Swapping side chains on a nanobody against lysozyme

The target is lysozyme: MTRLTNMLRRHEGVEKYVYKDHLGYDTIGVGRLVQADIGLGLSDDEIDYLLKNDIARVEAELEAEYSWFKNLDRNRKDAMIDISFNLGATRLRGFKKSLALMETGDYSAAAQEFLDSRWAEQVGNRAIEVTTMIETGEYQNASA

The starting nanobody, numbered sequentially along its chain: EVQLVESGGGLVQAGGSLRLSCVASGIILSKHRMAWYRQPPGNERDWVATIYKGVMLYADSVKGRFTVSRDNAKNTLYLQMNSLEPEDTATYYCWDLKNRIWGQGTLVTVSS

Structure prediction before any mutation:
Amino acid sequence: MTRLTNMLRRHEGVEKYVYKDHLGYDTIGVGRLVQADIGLGLSDDEIDYLLKNDIARVEAELEAEYSWFKNLDRNRKDAMIDISFNLGATRLRGFKKSLALMETGDYSAAAQEFLDSRWAEQVGNRAIEVTTMIETGEYQNASA
Amino acid sequence: EVQLVESGGGLVQAGGSLRLSCVASGIILSKHRMAWYRQPPGNERDWVATIYKGVMLYADSVKGRFTVSRDNAKNTLYLQMNSLEPEDTATYYCWDLKNRIWGQGTLVTVSS
């Protein structure tokens, strides 16, 4: 790390969670003002970086918890990542029938079990897309 | 007893159009996730299109050329196939995800 980087971290502090600065504005990290209409927020590159890290974390969680996950094709891995990204690891564990069917490779039945859930009702079209991806192993195109 | 009966297959020249039908009995078709699959000669069944609750989804290979729809009064699923190519030659199957039931299939042959 550079001397400038170390100096800024000492002077500004390093905060993992949003806090209010001395003017009452939402701030995070090393003095980054994120207050709407006043701060810089996040750039597109920063958003992409956070998303990449979050995907990697969710994928690692799935690999660690479900032995069958590593054996899925890429597209079905992506579908499971999307589901877990939304639900979180704890709520996903409650989908015991769906997860057992994923383990045996019965993807049509797994898709139906995911679709027959309160999660699917709450997220609507997202669930239809992702469960179709589980069933088919393919990304889809909406409308003709 | 749940039955799915496909029809409308036949021989067509490249660039032509066909409309396939799948008449369902023993279910209310609009309450189920319905799909079209196709099996090219000597190959596995490939997903083509899905319809559920007003959502229509398509495989990359048929994007912009095929349209899935249904007529709830006739309990019938449709696949409108336009701009047909020799690669679209296959037996086309109707699929009910909930009951895991296939129809008998209807053969589509696209000549060059």

Every structure and every change in binding described here comes from a computer model judging predicted interfaces, and none is measured.

Q: What does Y52F/L57Y do? In the binder's CDR2, Tyr52 rests on the target's Leu115 and Ile128, while Leu57 touches its Ile128, Glu129, Thr132, Gln140 and Ala142.

A: The pair is predicted to be severely damaging, and the model cannot place the variant reliably. One swap removes a hydroxyl and the other adds a bulky ring, but their effects cannot be separated here.

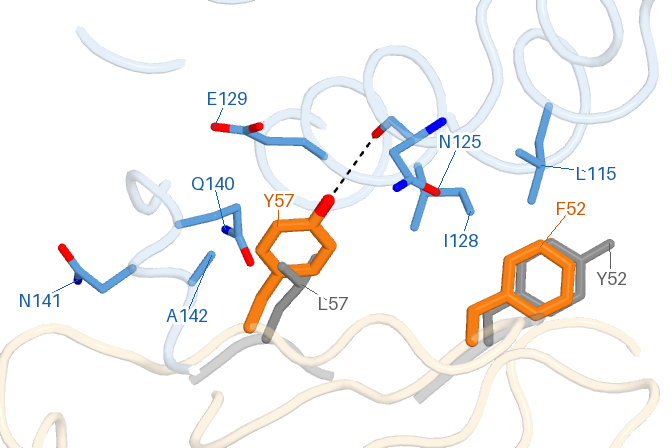
Y52F/L57Y near the target's Leu115, Ile128, Glu129 and Gln140, with old side chains gray, new ones orange and target residues blue. Only one of the repeated predictions is pictured each time, with dashes for its possible hydrogen bonds; a bond that most other predictions lack is treated as absent in the text.

Q: How does Y52G/L97Y fare? It changes Tyr52 again, along with Leu97 in CDR3, which lies against the target's helical Ser108, Gln112 and Glu135.

A: It is far inferior by the score, with no dependable binding pose. Glycine gives up the ring at 52 and tyrosine needs more room at 97, so either could be responsible.

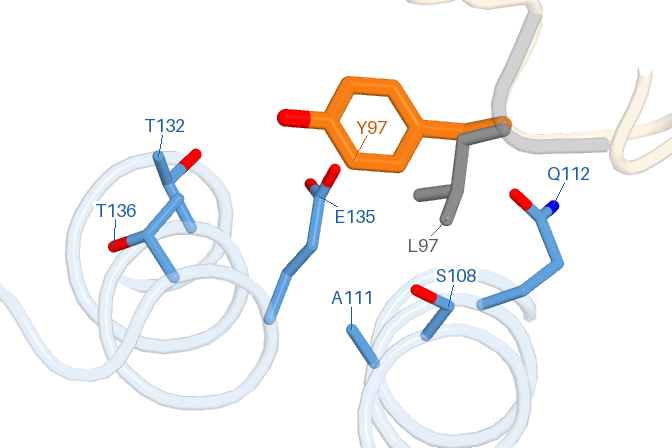
L97Y, overlaid on the earlier pose, near the target's Ser108, Gln112 and Glu135.

Q: What about K98R/R100Q in CDR3? Lys98 touches the target's Gln112, and Arg100 forms a salt bridge with its Asp106 and contacts its Ala109.

A: This variant is predicted to be advantageous and becomes the current lead, so both swaps carry forward. Arg98 keeps the Gln112 contact, adds a backbone hydrogen bond with it and forms a salt bridge with the target's Asp116. Gln100 only grazes the target. Arginine's long reach may suit Asp116, though neither swap is tested alone.

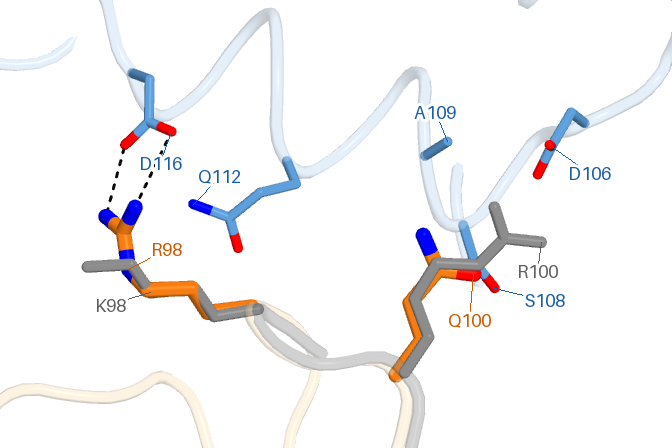
K98R/R100Q beside the target's Asp106, Ala109, Gln112 and Asp116.

Q: What does L97Y do by itself, replacing the leucine that meets the target's Ser108, Gln112 and Glu135?

A: The predicted damage is severe, and no trustworthy pose emerges. The space against these helical residues probably cannot hold an aromatic ring. This swap could be enough to explain the earlier Y52G/L97Y result.

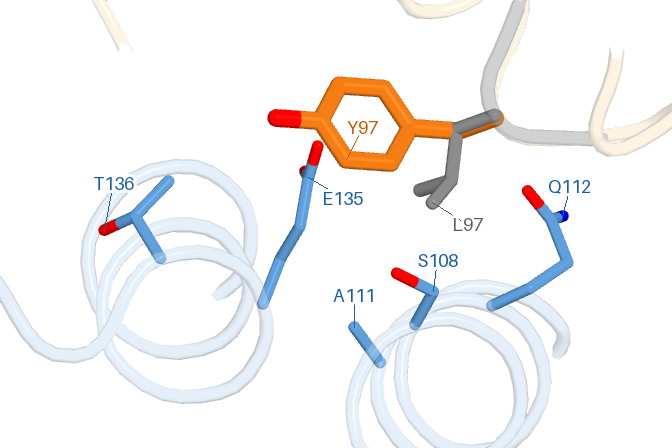
L97Y, overlaid on the earlier pose, among the target's Ser108, Ala111, Gln112 and Glu135.

Q: And L97I, which puts an isomer of leucine against those same three target residues?

A: It is inferior to the current lead by the score. Ile97 touches all three, but the binder's Arg33 loses its packing on the target's Thr132 and its hydrogen bonds to the backbone of Ile128 and Thr131. Isoleucine branches closer to the main chain, which may shift how the binder sits.

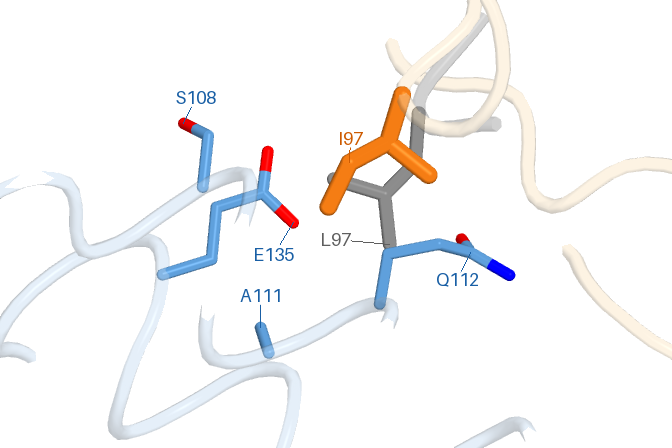
L97I beside the target's Ser108, Gln112 and Glu135.

Q: What happens with Y58F/L97I? Alongside the same change to Leu97, it alters Tyr58 in CDR2, which touches the target's Ser143 and shares a backbone-to-backbone hydrogen bond with its Asn141.

A: The combination is predicted to be damaging. Phe58 retains the hydrogen bond but loses Ser143, and the binder's Arg33 sheds the same contacts as before. The resemblance to L97I alone suggests that isoleucine is the main cause.

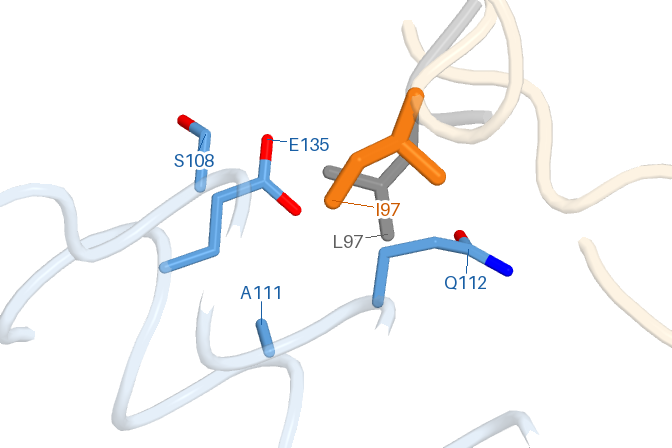
The L97I swap of this variant, with the target's Ser108, Ala111, Gln112 and Glu135.

Q: What is the effect of M56E? Met56 in CDR2 meets the target through a hydrogen bond between its own backbone and that of Ser143.

A: The swap is predicted to be tolerated, scoring about level with the current lead, and is not kept. Glu56 makes the same bond. A main-chain contact needs no particular side chain, which likely explains why adding a charge matters so little.

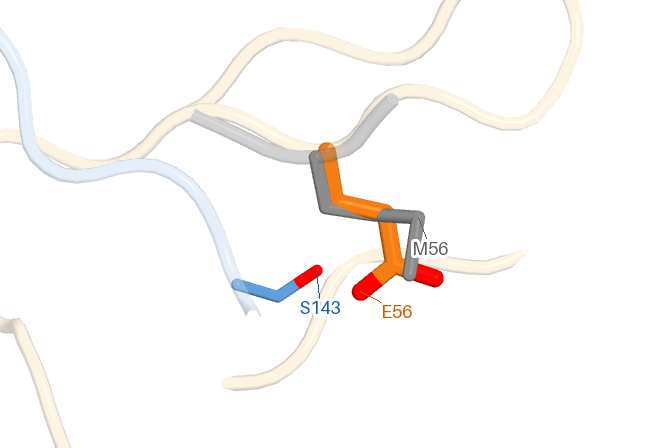
M56E next to the target's Ser143.

Q: How does L57Y do alone? In the current lead, Leu57 sits between the target's helical Glu129 and Thr132 and its loop residues Gln140 and Ala142.

A: By the score, it is far inferior. Tyr57 keeps those contacts and adds the target's Ile128. Elsewhere, the binder's Leu97 gains the target's Ala111, while its Val55 loses the target's Asn125. These changes do not explain so large a drop, although the ring may fit poorly between helix and loop.

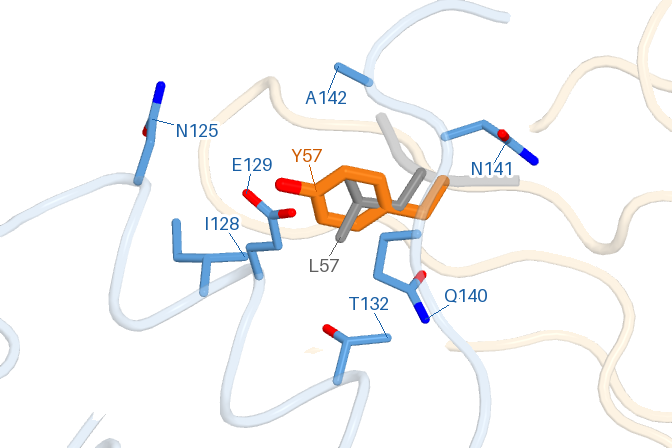
L57Y among the target's Ile128, Glu129, Thr132, Gln140 and Ala142.

Q: What comes of Y58W, enlarging the ring of a residue that bonds to the backbone of the target's Asn141 and leans on its Ser143?

A: Predicted binding is essentially unchanged, and the current lead stays. Trp58 preserves both contacts, adds another backbone hydrogen bond with Asn141 and reaches the target's Ala142. This loop seems to have room for a larger ring without rewarding it.

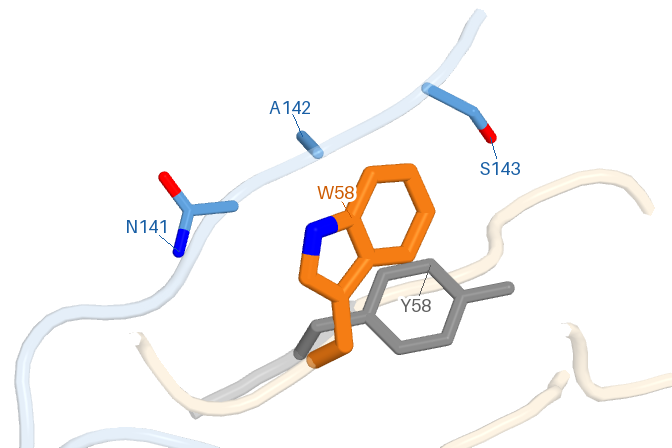
Y58W against the target's Asn141, Ala142 and Ser143.

Q: What does R98E do? Arg98 packs against the target's Gln112, hydrogen-bonds with it and pairs with its Asp116.

A: The charge reversal is predicted to be damaging. Glu98 still touches Gln112, but the hydrogen bond and salt bridge disappear, as does the bond from the binder's Arg33 to the target's Ile128 backbone. A carboxylate near Asp116 probably turns attraction into repulsion.

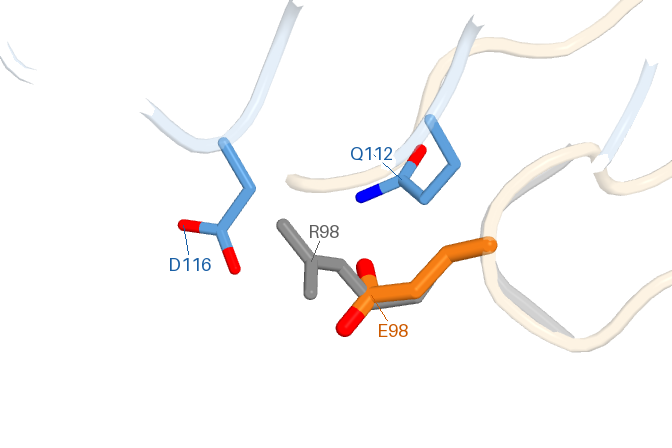
R98E facing the target's Gln112 and Asp116.

Q: What about Y58F alone, removing the hydroxyl from the tyrosine beside the target's Asn141 and Ser143?

A: The model treats it as tolerated, with no real gain, so Tyr58 remains. Phe58 keeps both contacts and adds a second backbone hydrogen bond with Asn141. The hydroxyl appears dispensable, which supports attributing the Y58F/L97I loss to isoleucine.

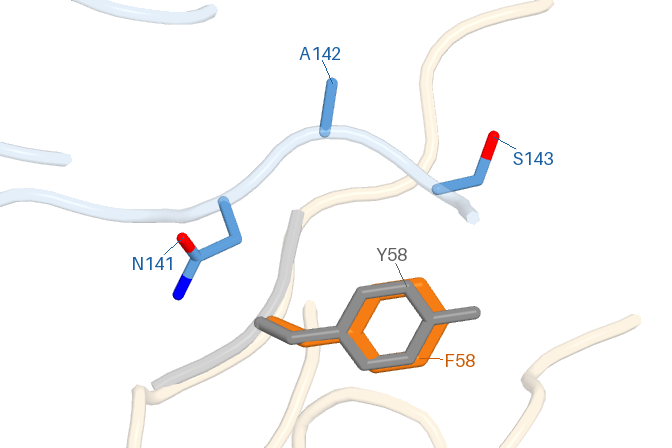
Y58F alongside the target's Asn141, Ala142 and Ser143.

Q: How does L57A/R98D fare? Leu57 contacts the target's Glu129, Thr132, Gln140 and Ala142, and Arg98 engages its Gln112 and Asp116.

A: This variant is far inferior by the score and has no credible docked position. Alanine may leave a gap while aspartate brings like charges together, but the pair cannot show what each costs.

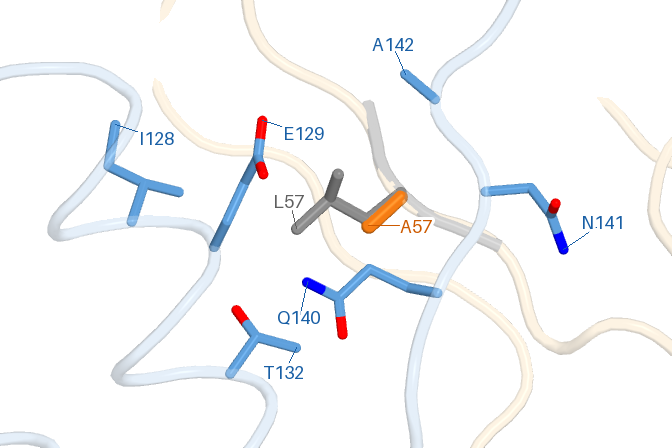
L57A, overlaid on the earlier pose, near the target's Glu129, Thr132, Gln140 and Ala142.

Q: And R98D on its own, replacing the arginine that reaches the target's Gln112 and Asp116?

A: It is predicted to be severely damaging, again without a reliable pose. Both acidic residues hurt here, consistent with repulsion from Asp116, and the shorter aspartate may also pack less well on Gln112. Since this swap suffices for a large drop, the effect of L57A remains unknown.

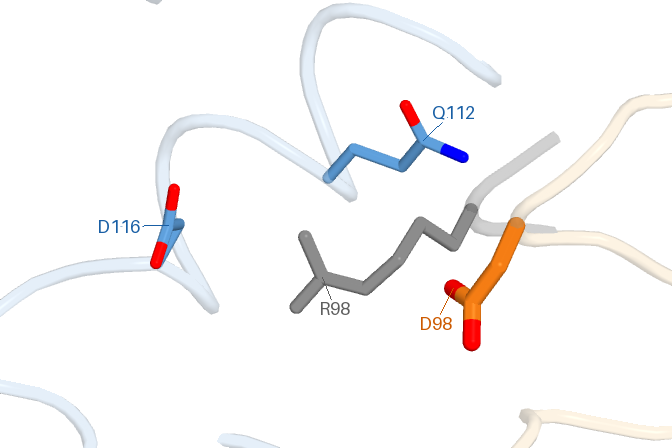
R98D near the target's Gln112 and Asp116.

Q: What does Y52P do to the binder, whose Tyr52 covers the target's Leu115 and Ile128?

A: Severe damage is predicted, and the model finds no convincing placement. Proline removes the broad ring from a hydrophobic patch and restricts the backbone, possibly distorting CDR2.

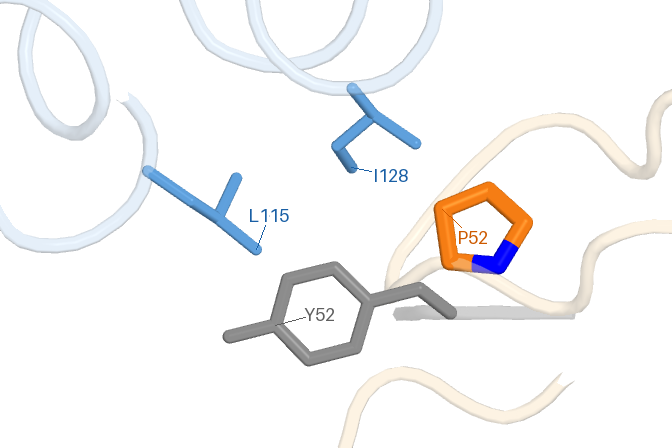
Y52P, overlaid on the earlier pose, by the target's Leu115 and Ile128.

Q: What is the effect of R33K in CDR1? Arg33 packs on the target's Leu115, Thr131 and Thr132, hydrogen-bonds to both threonines and the Ile128 backbone, and forms a salt bridge with Glu135.

A: The variant is superior by the score and becomes the current lead. Lys33 keeps the salt bridge, the Thr132 hydrogen bond and the packing on Leu115 and Thr132, but lets go of Ile128 and Thr131. The contacts alone do not explain the gain. Perhaps the slimmer lysine fits more easily while supplying the same charge.

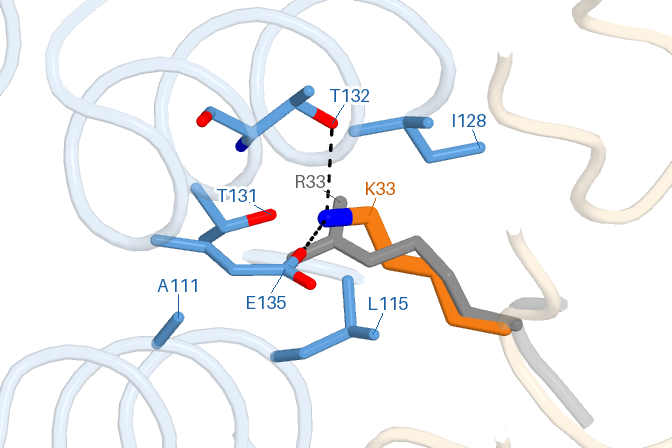
R33K among the target's Leu115, Ile128, Thr131, Thr132 and Glu135.

The best design overall carries R33K/K98R/R100Q. It is far superior to the start by the score, and its predicted interface is moderately confident.

Its sequence is: EVQLVESGGGLVQAGGSLRLSCVASGIILSKHKMAWYRQPPGNERDWVATIYKGVMLYADSVKGRFTVSRDNAKNTLYLQMNSLEPEDTATYYCWDLRNQIWGQGTLVTVSS

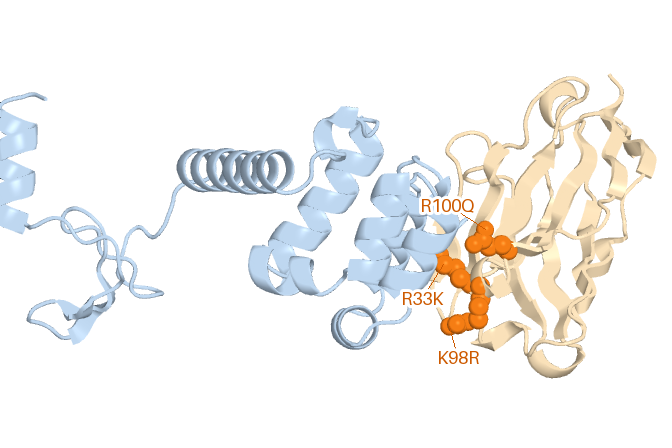
The whole final complex, with lysozyme pale blue, the nanobody pale orange and the side chains that differ from the start as orange spheres.

For this target, the predictions favor positive charges facing its acidic residues: lysine at binder position 33 for Glu135, and arginine at 98 for Asp116. Acidic side chains at 98 are best avoided. The binder's Tyr37 and Trp95 also hydrogen-bond to Glu135, and its Trp47 packs around the target's Thr132 and Thr136, though none of the three is varied.

The predictions also favor keeping the binder's Leu57 and Leu97, avoiding tyrosine at either position and isoleucine at 97. Tyr52 is worth retaining over the target's Leu115 and Ile128, with proline disfavored there. Binder positions 56 and 58, whose hydrogen bonds to the target's loop run through the backbone, look more forgiving, accepting glutamate at 56 and phenylalanine or tryptophan at 58 without a predicted gain.